The target is the bacterial 30S ribosomal protein S9, a component of the small ribosomal subunit. Its site combines helical surface, bearing both acidic and hydrophobic side chains, with neighbouring loops.

Target sequence: MEKESKPKIKEKFFHGLGRRKRATARVWLFDKKTETNPFTVNEMPIEAYFLGERAKEAYLEPFFTVGISHPLARFTATMKVTGGGKEAQIEAATLAFARSLVDFNETFRPLLSTKGLLRRDPREVERKKPYLRKARKAPQYSKR

The binder is an antibody Fv with a heavy chain (HC) and a light chain (LC).

Starting design: VH: QVQLQQSGPELVRPGASVKMSCKASGYTFTYSEIHWVKQRPGQALEWIGMINPNNGQTTLNQKFRGKATLNVDKSSNTAYMQLSSLTSEDSAVYYCARHLFGTDYWGQGTTLTVSS VL: DIQMTQSPASLSASVGETVTITCRASENVGRLLTWYQQKQGKSPQLLVYNANILKEGVPSRFSGSGSGTQFSLKINSLQPEDFGGYFCQHTDEAPWTFGGGTKLEVK

Modelled complex:
């Protein structure tokens, strides 16, 4: 397995990470208009990756909660998801988007928190000390 | 199963006001926008404005400022548009439509006739 | 305001032909361009959003293309049910203006 020497992101982005069961979703949110697909998941358009009306409602709920009703007209998002089934991935993606919106504008935190969109599992709280502190940079992994 | 059911036809006199409704079902009302569109017979569609049902924020086409007022009632999943100071130029079919990835579901239209 | 110029305004074609309808935006709208079909007396129906993504259930003989300011809707092998009105709309910055429409009529 080699090499992943490609430049990834050169624009300011807002990051979110969500987990649900065995699923992990990581989003890079950009406050810009794009001439390509605005929201992608694992290099596919989000509506082709997460099918169905309920999926759309779930992963867009954070945006509507904070008053952004046209996320595809305002933002560009790249998401990587791994693990779990599609339902778990949708829930992880929803949390990742909510956290990226808090990174974008901290004043969104109360709105999202009140709707339960920043909380995963009330019974499992643990604490783990971070080994590395992350700045607002996100490496892209392009090789397998 | 997404449906937008609009109120019935209206016949009103010039100078009056009218309030028409758009009741949504089959989806979560607050997770999309409701748009309003005007179409006079044989003419193109004209965008009136939009409302976010989650928080009631509106954006109006400047052409309809002072003419149209948009509201929602979250408890009944219903959007409303009021048109004021009606003239014959307001005679048209008015559509509501849900926007999520494009305006993917449209109501059946409310016909407004303004006649003396 | 972003203006949408749609052409042609009227188009005659026979069943089985391939037709193309175009829209030009006065400003760059990225891929935020939507196509609708409207039969006489009926509500518009979404065909294509984000320039080239077909709504679920729309026949594959429809296709959209373009980005920025130039967009096309192509209908391959016209069927009898394809005759009617067609409109484009940008969904970038408000107001979300429509093109003037194209009436597709049977020859």
């Amino acid at each position: 397995m080699e090499k992943e020497s490609k430049p990834k992101i050169k624009e300011k982005f807002f990051h979110g990470l969500g987990r649900r069961k065995r699923a992990t979703a990581r989003v890079w949110l950009f406050d810009k208009k794009t001439e390509t697909n605005p929201f992608t998941v694992n290099e596919m358009p989000i509506e082709a990756y997460f099918l169905g009306e309920r999926a759309k409602e779930a992963y867009l709920e954070p945006f509507f909660t904070v008053g952004i009703s046209h996320p595809l007209a305002r933002f560009t998002a790249t998401m990587k998801v791994t693990g779990g089934g599609k339902e778990a991935q949708i829930e992880a993606a929803t949390l990742a988007f909510a956290r990226s919106l808090v990174d974008f504008n901290e004043t969104f935190r109360p709105l999202l928190s009140t709707k339960g969109l920043l909380r995963r599992d009330p019974r499992e709280v643990e604490r783990k000390k971070p080994y590395l502190r992350k700045a607002r940079k996100a490496p892209q992994y392009s090789k397998r | 199963q997404v449906q937008l059911q609009q109120s019935g036809p209206e016949l009103v006199r010039p100078g009056a006001s009218v309030k028409m409704s758009c009741k949504a079902s089959g989806y979560t009302f607050t997770y999309s926008e409701i748009h309003w569109v005007k179409q006079r017979p044989g003419q193109a569609l004209e965008w009136i404005g939009m409302i976010n049902p989650n928080n009631g924020q509106t954006t109006l086409n400047q052409k309809f400022r002072g003419k149209a007022t948009l509201n929602v009632d979250k408890s009944s999943n219903t959007a409303y548009m009021q048109l004021s100071s009606l003239t014959s130029e307001d005679s048209a079919v008015y559509y509501c439509a849900r926007h999520l990835f494009g305006t993917d579901y449209w109501g059946q239209g409310t016909t407004l006739t303004v006649s003396s | 305001d972003i203006q949408m110029t749609q052409s042609p305004a009227s188009l005659s074609a026979s069943v089985g032909e391939t037709v193309t309808i175009t829209c030009r935006a006065s400003e760059n709208v990225g891929r935020l361009l939507t196509w609708y079909q409207q039969k006489q007396g009926k509500s518009p129906q979404l065909l294509v959003y984000n320039a080239n993504i077909l709504k679920e259930g729309v026949p594959s003989r429809f296709s959209g293309s373009g980005s920025g300011t130039q967009f096309s809707l192509k209908i391959n092998s016209l069927q009898p049910e394809d005759f009617g009105g067609y409109f484009c709309q940008h969904t970038d910055e408000a107001p979300w203006t429509f093109g003037g429409g194209t009436k597709l009529e049977v020859k």

Numbering runs sequentially along each chain, and residues without an HC or LC label belong to the target. All structures and outcomes here are computer predictions, not measurements. Each variant is built on the best design so far, the incumbent, and compared with it.

The first variant changes HC histidine 99 to tyrosine, LC arginine 31 to alanine and LC lysine 55 to arginine. It ranks higher and becomes the incumbent. In CDR-H3, HC Tyr99 lies against His70 as the histidine did. In CDR-L1, the arginine rested on Glu35 and Thr36, whereas LC Ala31 meets Thr34 and Glu35 and forms a backbone-to-backbone hydrogen bond with Thr34, perhaps because a small side chain lets the loops approach. LC position 55 makes no lasting contact either way. No one swap can be credited.

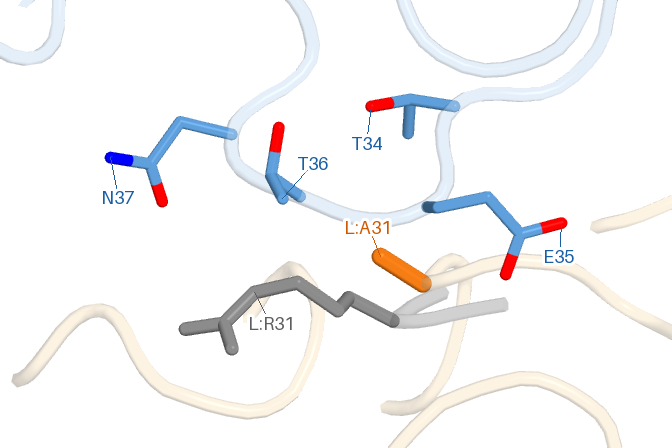
LC arginine 31 to alanine near Thr34, Glu35, Thr36 and Asn37, with the old side chain gray, the new one orange and target residues blue. Dashes in these pictures mark polar contacts in a single prediction; the discussion ignores those that don't recur across predictions.

Changing HC tyrosine 31 to phenylalanine, HC asparagine 54 to arginine and LC glutamate 56 to leucine is predicted to strengthen binding, and all three carry forward. HC Phe31, in CDR-H1, gives up a hydrogen bond to Glu61 but stays against Glu57 and Glu61 and adds Phe64. In CDR-H2, HC Arg54 trades a hydrogen bond to the Phe64 backbone for packing against that residue, despite sitting near positive Lys115. In CDR-L2, LC Leu56 reaches Glu47 and Ala48, where the glutamate had no steady partner. Added nonpolar contact may explain the joint gain.

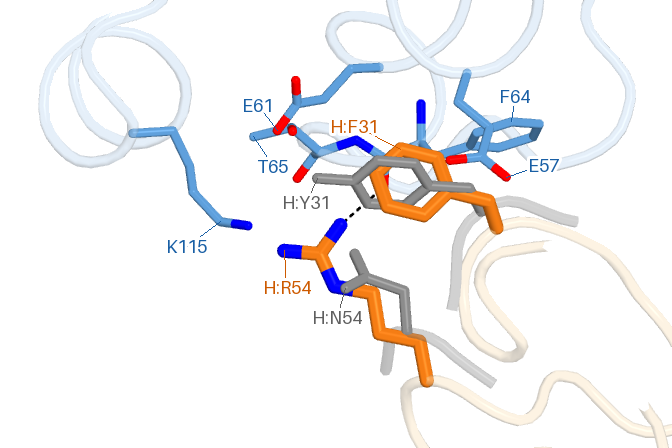
HC tyrosine 31 to phenylalanine and HC asparagine 54 to arginine, with Glu57, Glu61, Phe64 and Lys115.

HC phenylalanine 31 to histidine, with LC alanine 31 to arginine, ranks far lower. The histidine keeps Glu61 but loses Glu57 and Phe64. LC Arg31 adds Thr36 to its Glu35 contact, while LC Leu32 leaves Lys33 and LC Ser67 loses a hydrogen bond to Glu35. Poorer helix coverage or a crowded loop could be responsible.

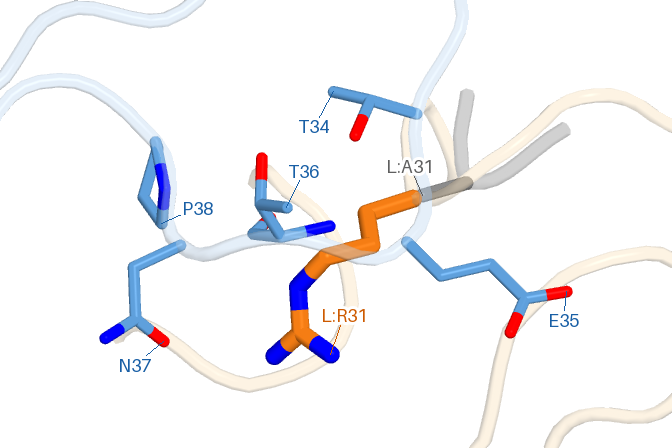
LC alanine 31 to arginine beside the target stretch from Thr34 to Pro38.

LC isoleucine 53 to valine leaves the ranking essentially unchanged, so the incumbent stays. This CDR-L2 side chain moves from Asn37 and Pro38 to Pro45, and the smaller hydrophobe seems to exchange one modest contact surface for another.

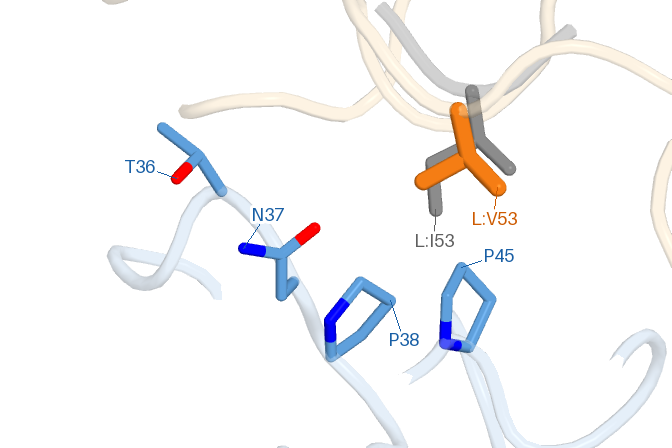
LC isoleucine 53 to valine, with Asn37, Pro38 and Pro45.

Combining HC glutamate 33 to asparagine with HC arginine 98 to lysine is predicted to be severely damaging. In the incumbent, HC Glu33 of CDR-H1 hydrogen-bonds to Ser69 and His70, and HC Arg98 of CDR-H3 forms a salt bridge with Glu53. Asparagine is shorter and neutral, and lysine offers fewer hydrogen-bonding options than arginine. However, the variant cannot be placed reliably on the target, so what the new residues do is unknown.

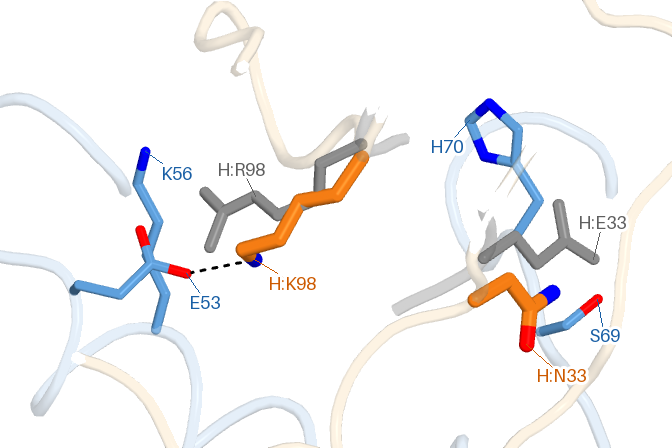
HC glutamate 33 to asparagine and HC arginine 98 to lysine, with Glu53, Lys56, Ser69 and His70.

HC phenylalanine 31 to asparagine, alongside LC asparagine 52 to glycine, is predicted to be tolerated, with no gain to carry forward. HC Asn31 retains only Phe64, and the glycine removes faint CDR-L2 contacts with Glu35 and Asn37. A ring at HC position 31 therefore appears dispensable, at least in this pairing.

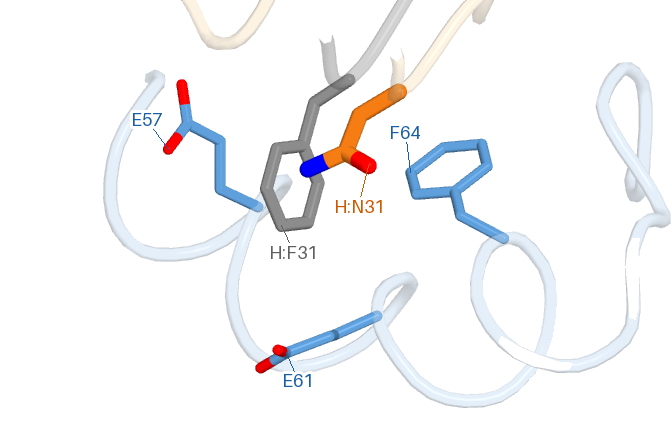
HC phenylalanine 31 to asparagine, with Glu57, Glu61 and Phe64.

LC alanine 94 to tyrosine is favored by the calculation and gives a new incumbent. The alanine, in CDR-L3, had no steady contact, while the tyrosine just grazes His70. Meanwhile HC Met50 leaves His70 and HC Glu33 loses its hydrogen bond to Ser69. The gain belongs to this swap, and the ring may help enclose His70, but so light a touch does not fully explain it.

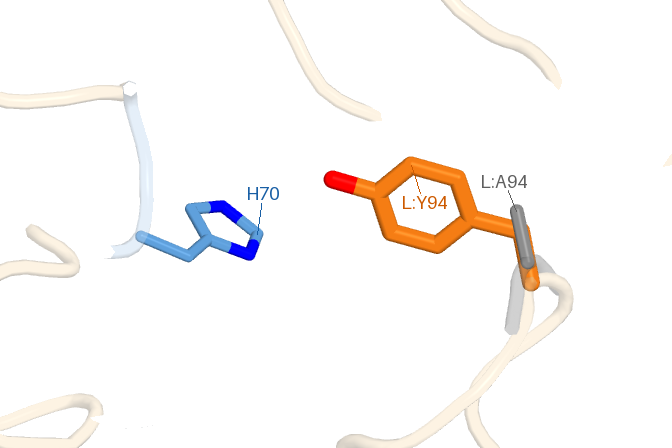
LC alanine 94 to tyrosine, with His70.

HC tyrosine 99 to tryptophan, together with HC phenylalanine 101 to leucine, is predicted to weaken binding sharply. The tryptophan loses hold of His70. HC Phe101, in CDR-H3, nestled among Ile46, Glu47, Lys56, Tyr59, Leu60 and Leu72, and leucine keeps only Lys56, Leu60 and Leu72. New backbone hydrogen bonds to Lys56 apparently cannot make up for an underfilled, largely hydrophobic pocket, the lost His70 contact, or both.

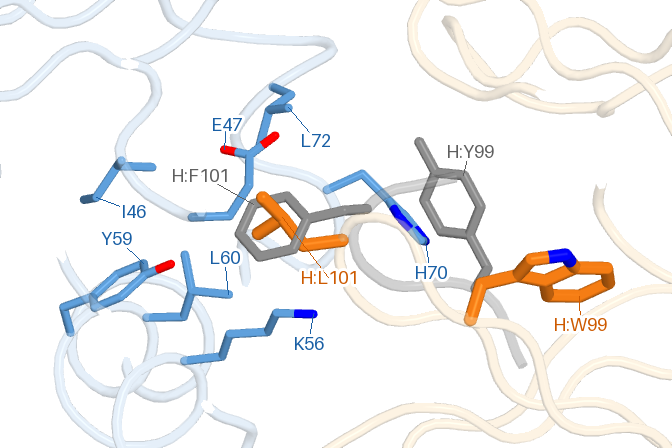
HC phenylalanine 101 to leucine and HC tyrosine 99 to tryptophan, with Ile46, Tyr59, Leu60, His70 and Leu72.

With HC glycine 56 to aspartate, the ranking hardly moves and the swap is not kept. Neither residue engages the target steadily from this CDR-H2 position, which probably leaves the added charge with little to act on.

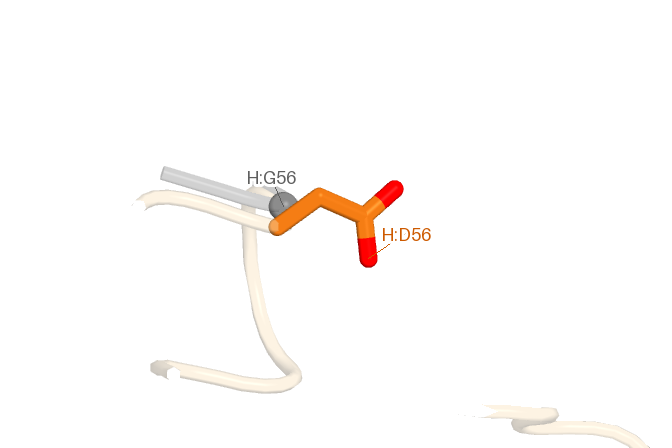
HC glycine 56 to aspartate, with no target residue near enough to draw.

Pairing HC phenylalanine 31 to arginine with HC tyrosine 99 to tryptophan is strongly disfavored by the calculation. HC Arg31 gains a salt bridge with Glu61 and keeps Phe64, but leaves Glu57. The binder shifts on the target, and both HC Trp99 and HC Glu33 let go of His70. Both tryptophan variants fall steeply, suggesting that the larger ring fits badly here, although it is never tested alone.

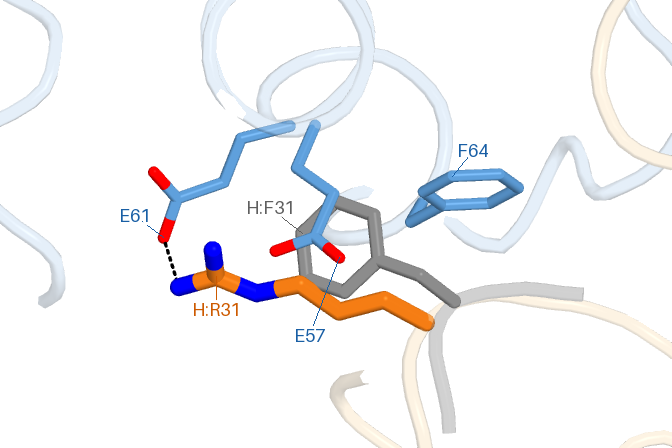
HC phenylalanine 31 to arginine, with Glu57, Glu61 and Phe64.

The next variant takes HC phenylalanine 31 to tyrosine, HC glutamate 33 to aspartate and LC isoleucine 53 to phenylalanine, and ranks much lower. HC Tyr31 loses Glu61. HC Asp33 still hydrogen-bonds to His70 and adds Ser69, while LC Phe53 leaves Pro38, keeps Pro45 and picks up Asn37 and Glu47. These contacts do not account for so large a drop, though the shorter acid or the bulkier rings may strain the fit.

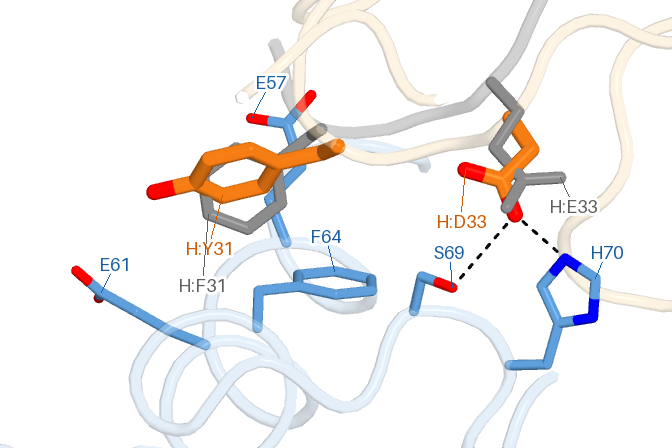
HC phenylalanine 31 to tyrosine and HC glutamate 33 to aspartate, with Glu57, Glu61, Phe64, Ser69 and His70.

LC asparagine 52 to serine is predicted to be neutral, and the incumbent stands. The asparagine rested on Thr36 and the serine merely brushes it. Together with the earlier glycine, this suggests that the position contributes little.

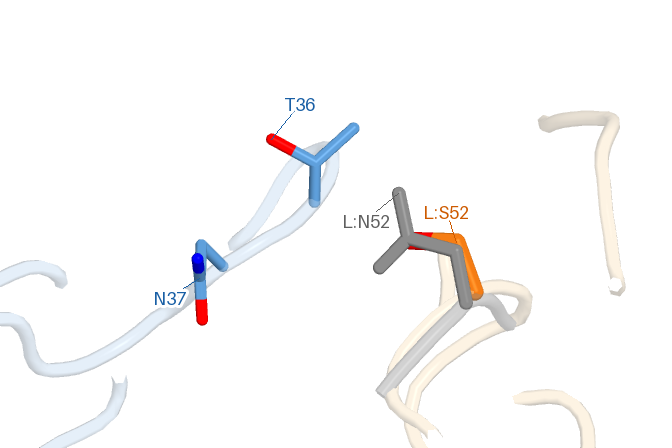
LC asparagine 52 to serine, with Thr36 and Asn37.

Swapping HC phenylalanine 31 to tyrosine, LC leucine 56 to glutamate and LC aspartate 92 to tyrosine is predicted to weaken binding greatly. HC Tyr31 keeps the phenylalanine's contacts and restores the hydrogen bond to Glu61. LC Glu56, however, abandons Glu47 and Ala48, possibly repelled by the former. In CDR-L3, LC Tyr92 lies against Lys33 but cannot form the aspartate's salt bridge. The LC losses are plausible causes, though the swaps are not separated.

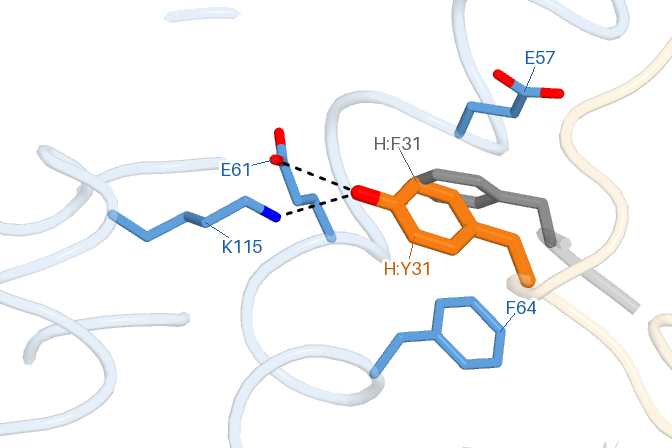
HC phenylalanine 31 to tyrosine, with Glu57, Glu61, Phe64 and Lys115.

HC serine 32 to alanine, with LC isoleucine 53 to methionine, is predicted to be advantageous, and both are kept. HC position 32, in CDR-H1, has no steady target contact before or after, and methionine meets Pro38 and Pro45 just as isoleucine did. HC Asp104 is no longer close to the like-charged Glu47, but LC Leu56 loses Glu47 and LC Asn50 loses Pro38. The contacts leave the gain largely unexplained.

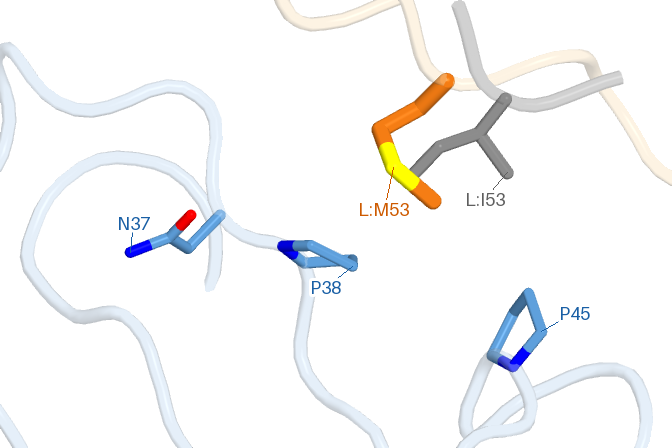
LC isoleucine 53 to methionine, with Asn37, Pro38 and Pro45.

This variant is the best overall, ranking far higher than the start with a confidently modelled interface. It carries HC Phe31, Ala32, Arg54 and Tyr99, and LC Ala31, Met53, Arg55, Leu56 and Tyr94.

Final design: VH: QVQLQQSGPELVRPGASVKMSCKASGYTFTFAEIHWVKQRPGQALEWIGMINPRNGQTTLNQKFRGKATLNVDKSSNTAYMQLSSLTSEDSAVYYCARYLFGTDYWGQGTTLTVSS VL: DIQMTQSPASLSASVGETVTITCRASENVGALLTWYQQKQGKSPQLLVYNANMLRLGVPSRFSGSGSGTQFSLKINSLQPEDFGGYFCQHTDEYPWTFGGGTKLEVK

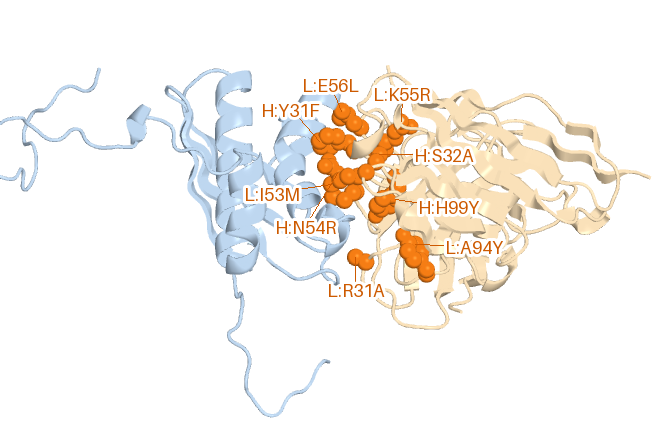
The final complex, with the target pale blue, the binder pale orange and side chains that differ from the start as orange spheres.

The predictions favor a hydrophobic CDR-H3 centre, with HC Phe101 filling the pocket lined by Ile46, Tyr59, Leu60 and Leu72, and HC Leu100 against Leu60 and Phe64. At His70 they favor HC Glu33 for hydrogen bonding, with tyrosines at HC 99 and LC 94. Polar links surround this centre: HC Arg98 to Glu53, LC Asp92 to Lys33, and the unvaried HC Thr28 to Glu57 and LC Tyr49 to Glu47.

At the edges, the higher-ranking designs place HC Phe31 and HC Arg54 against Phe64, a small residue at LC 31, and aliphatic side chains at LC 53 and 56. LC 52 and HC 56 appear permissive. The calculation disfavors variants with tryptophan at HC 99, leucine at HC 101, a shorter residue at HC 33, a return to LC Arg31 or LC Glu56, or replacement of HC Arg98 or LC Asp92. Each was tested only alongside other swaps, so these are cautions rather than individually established effects.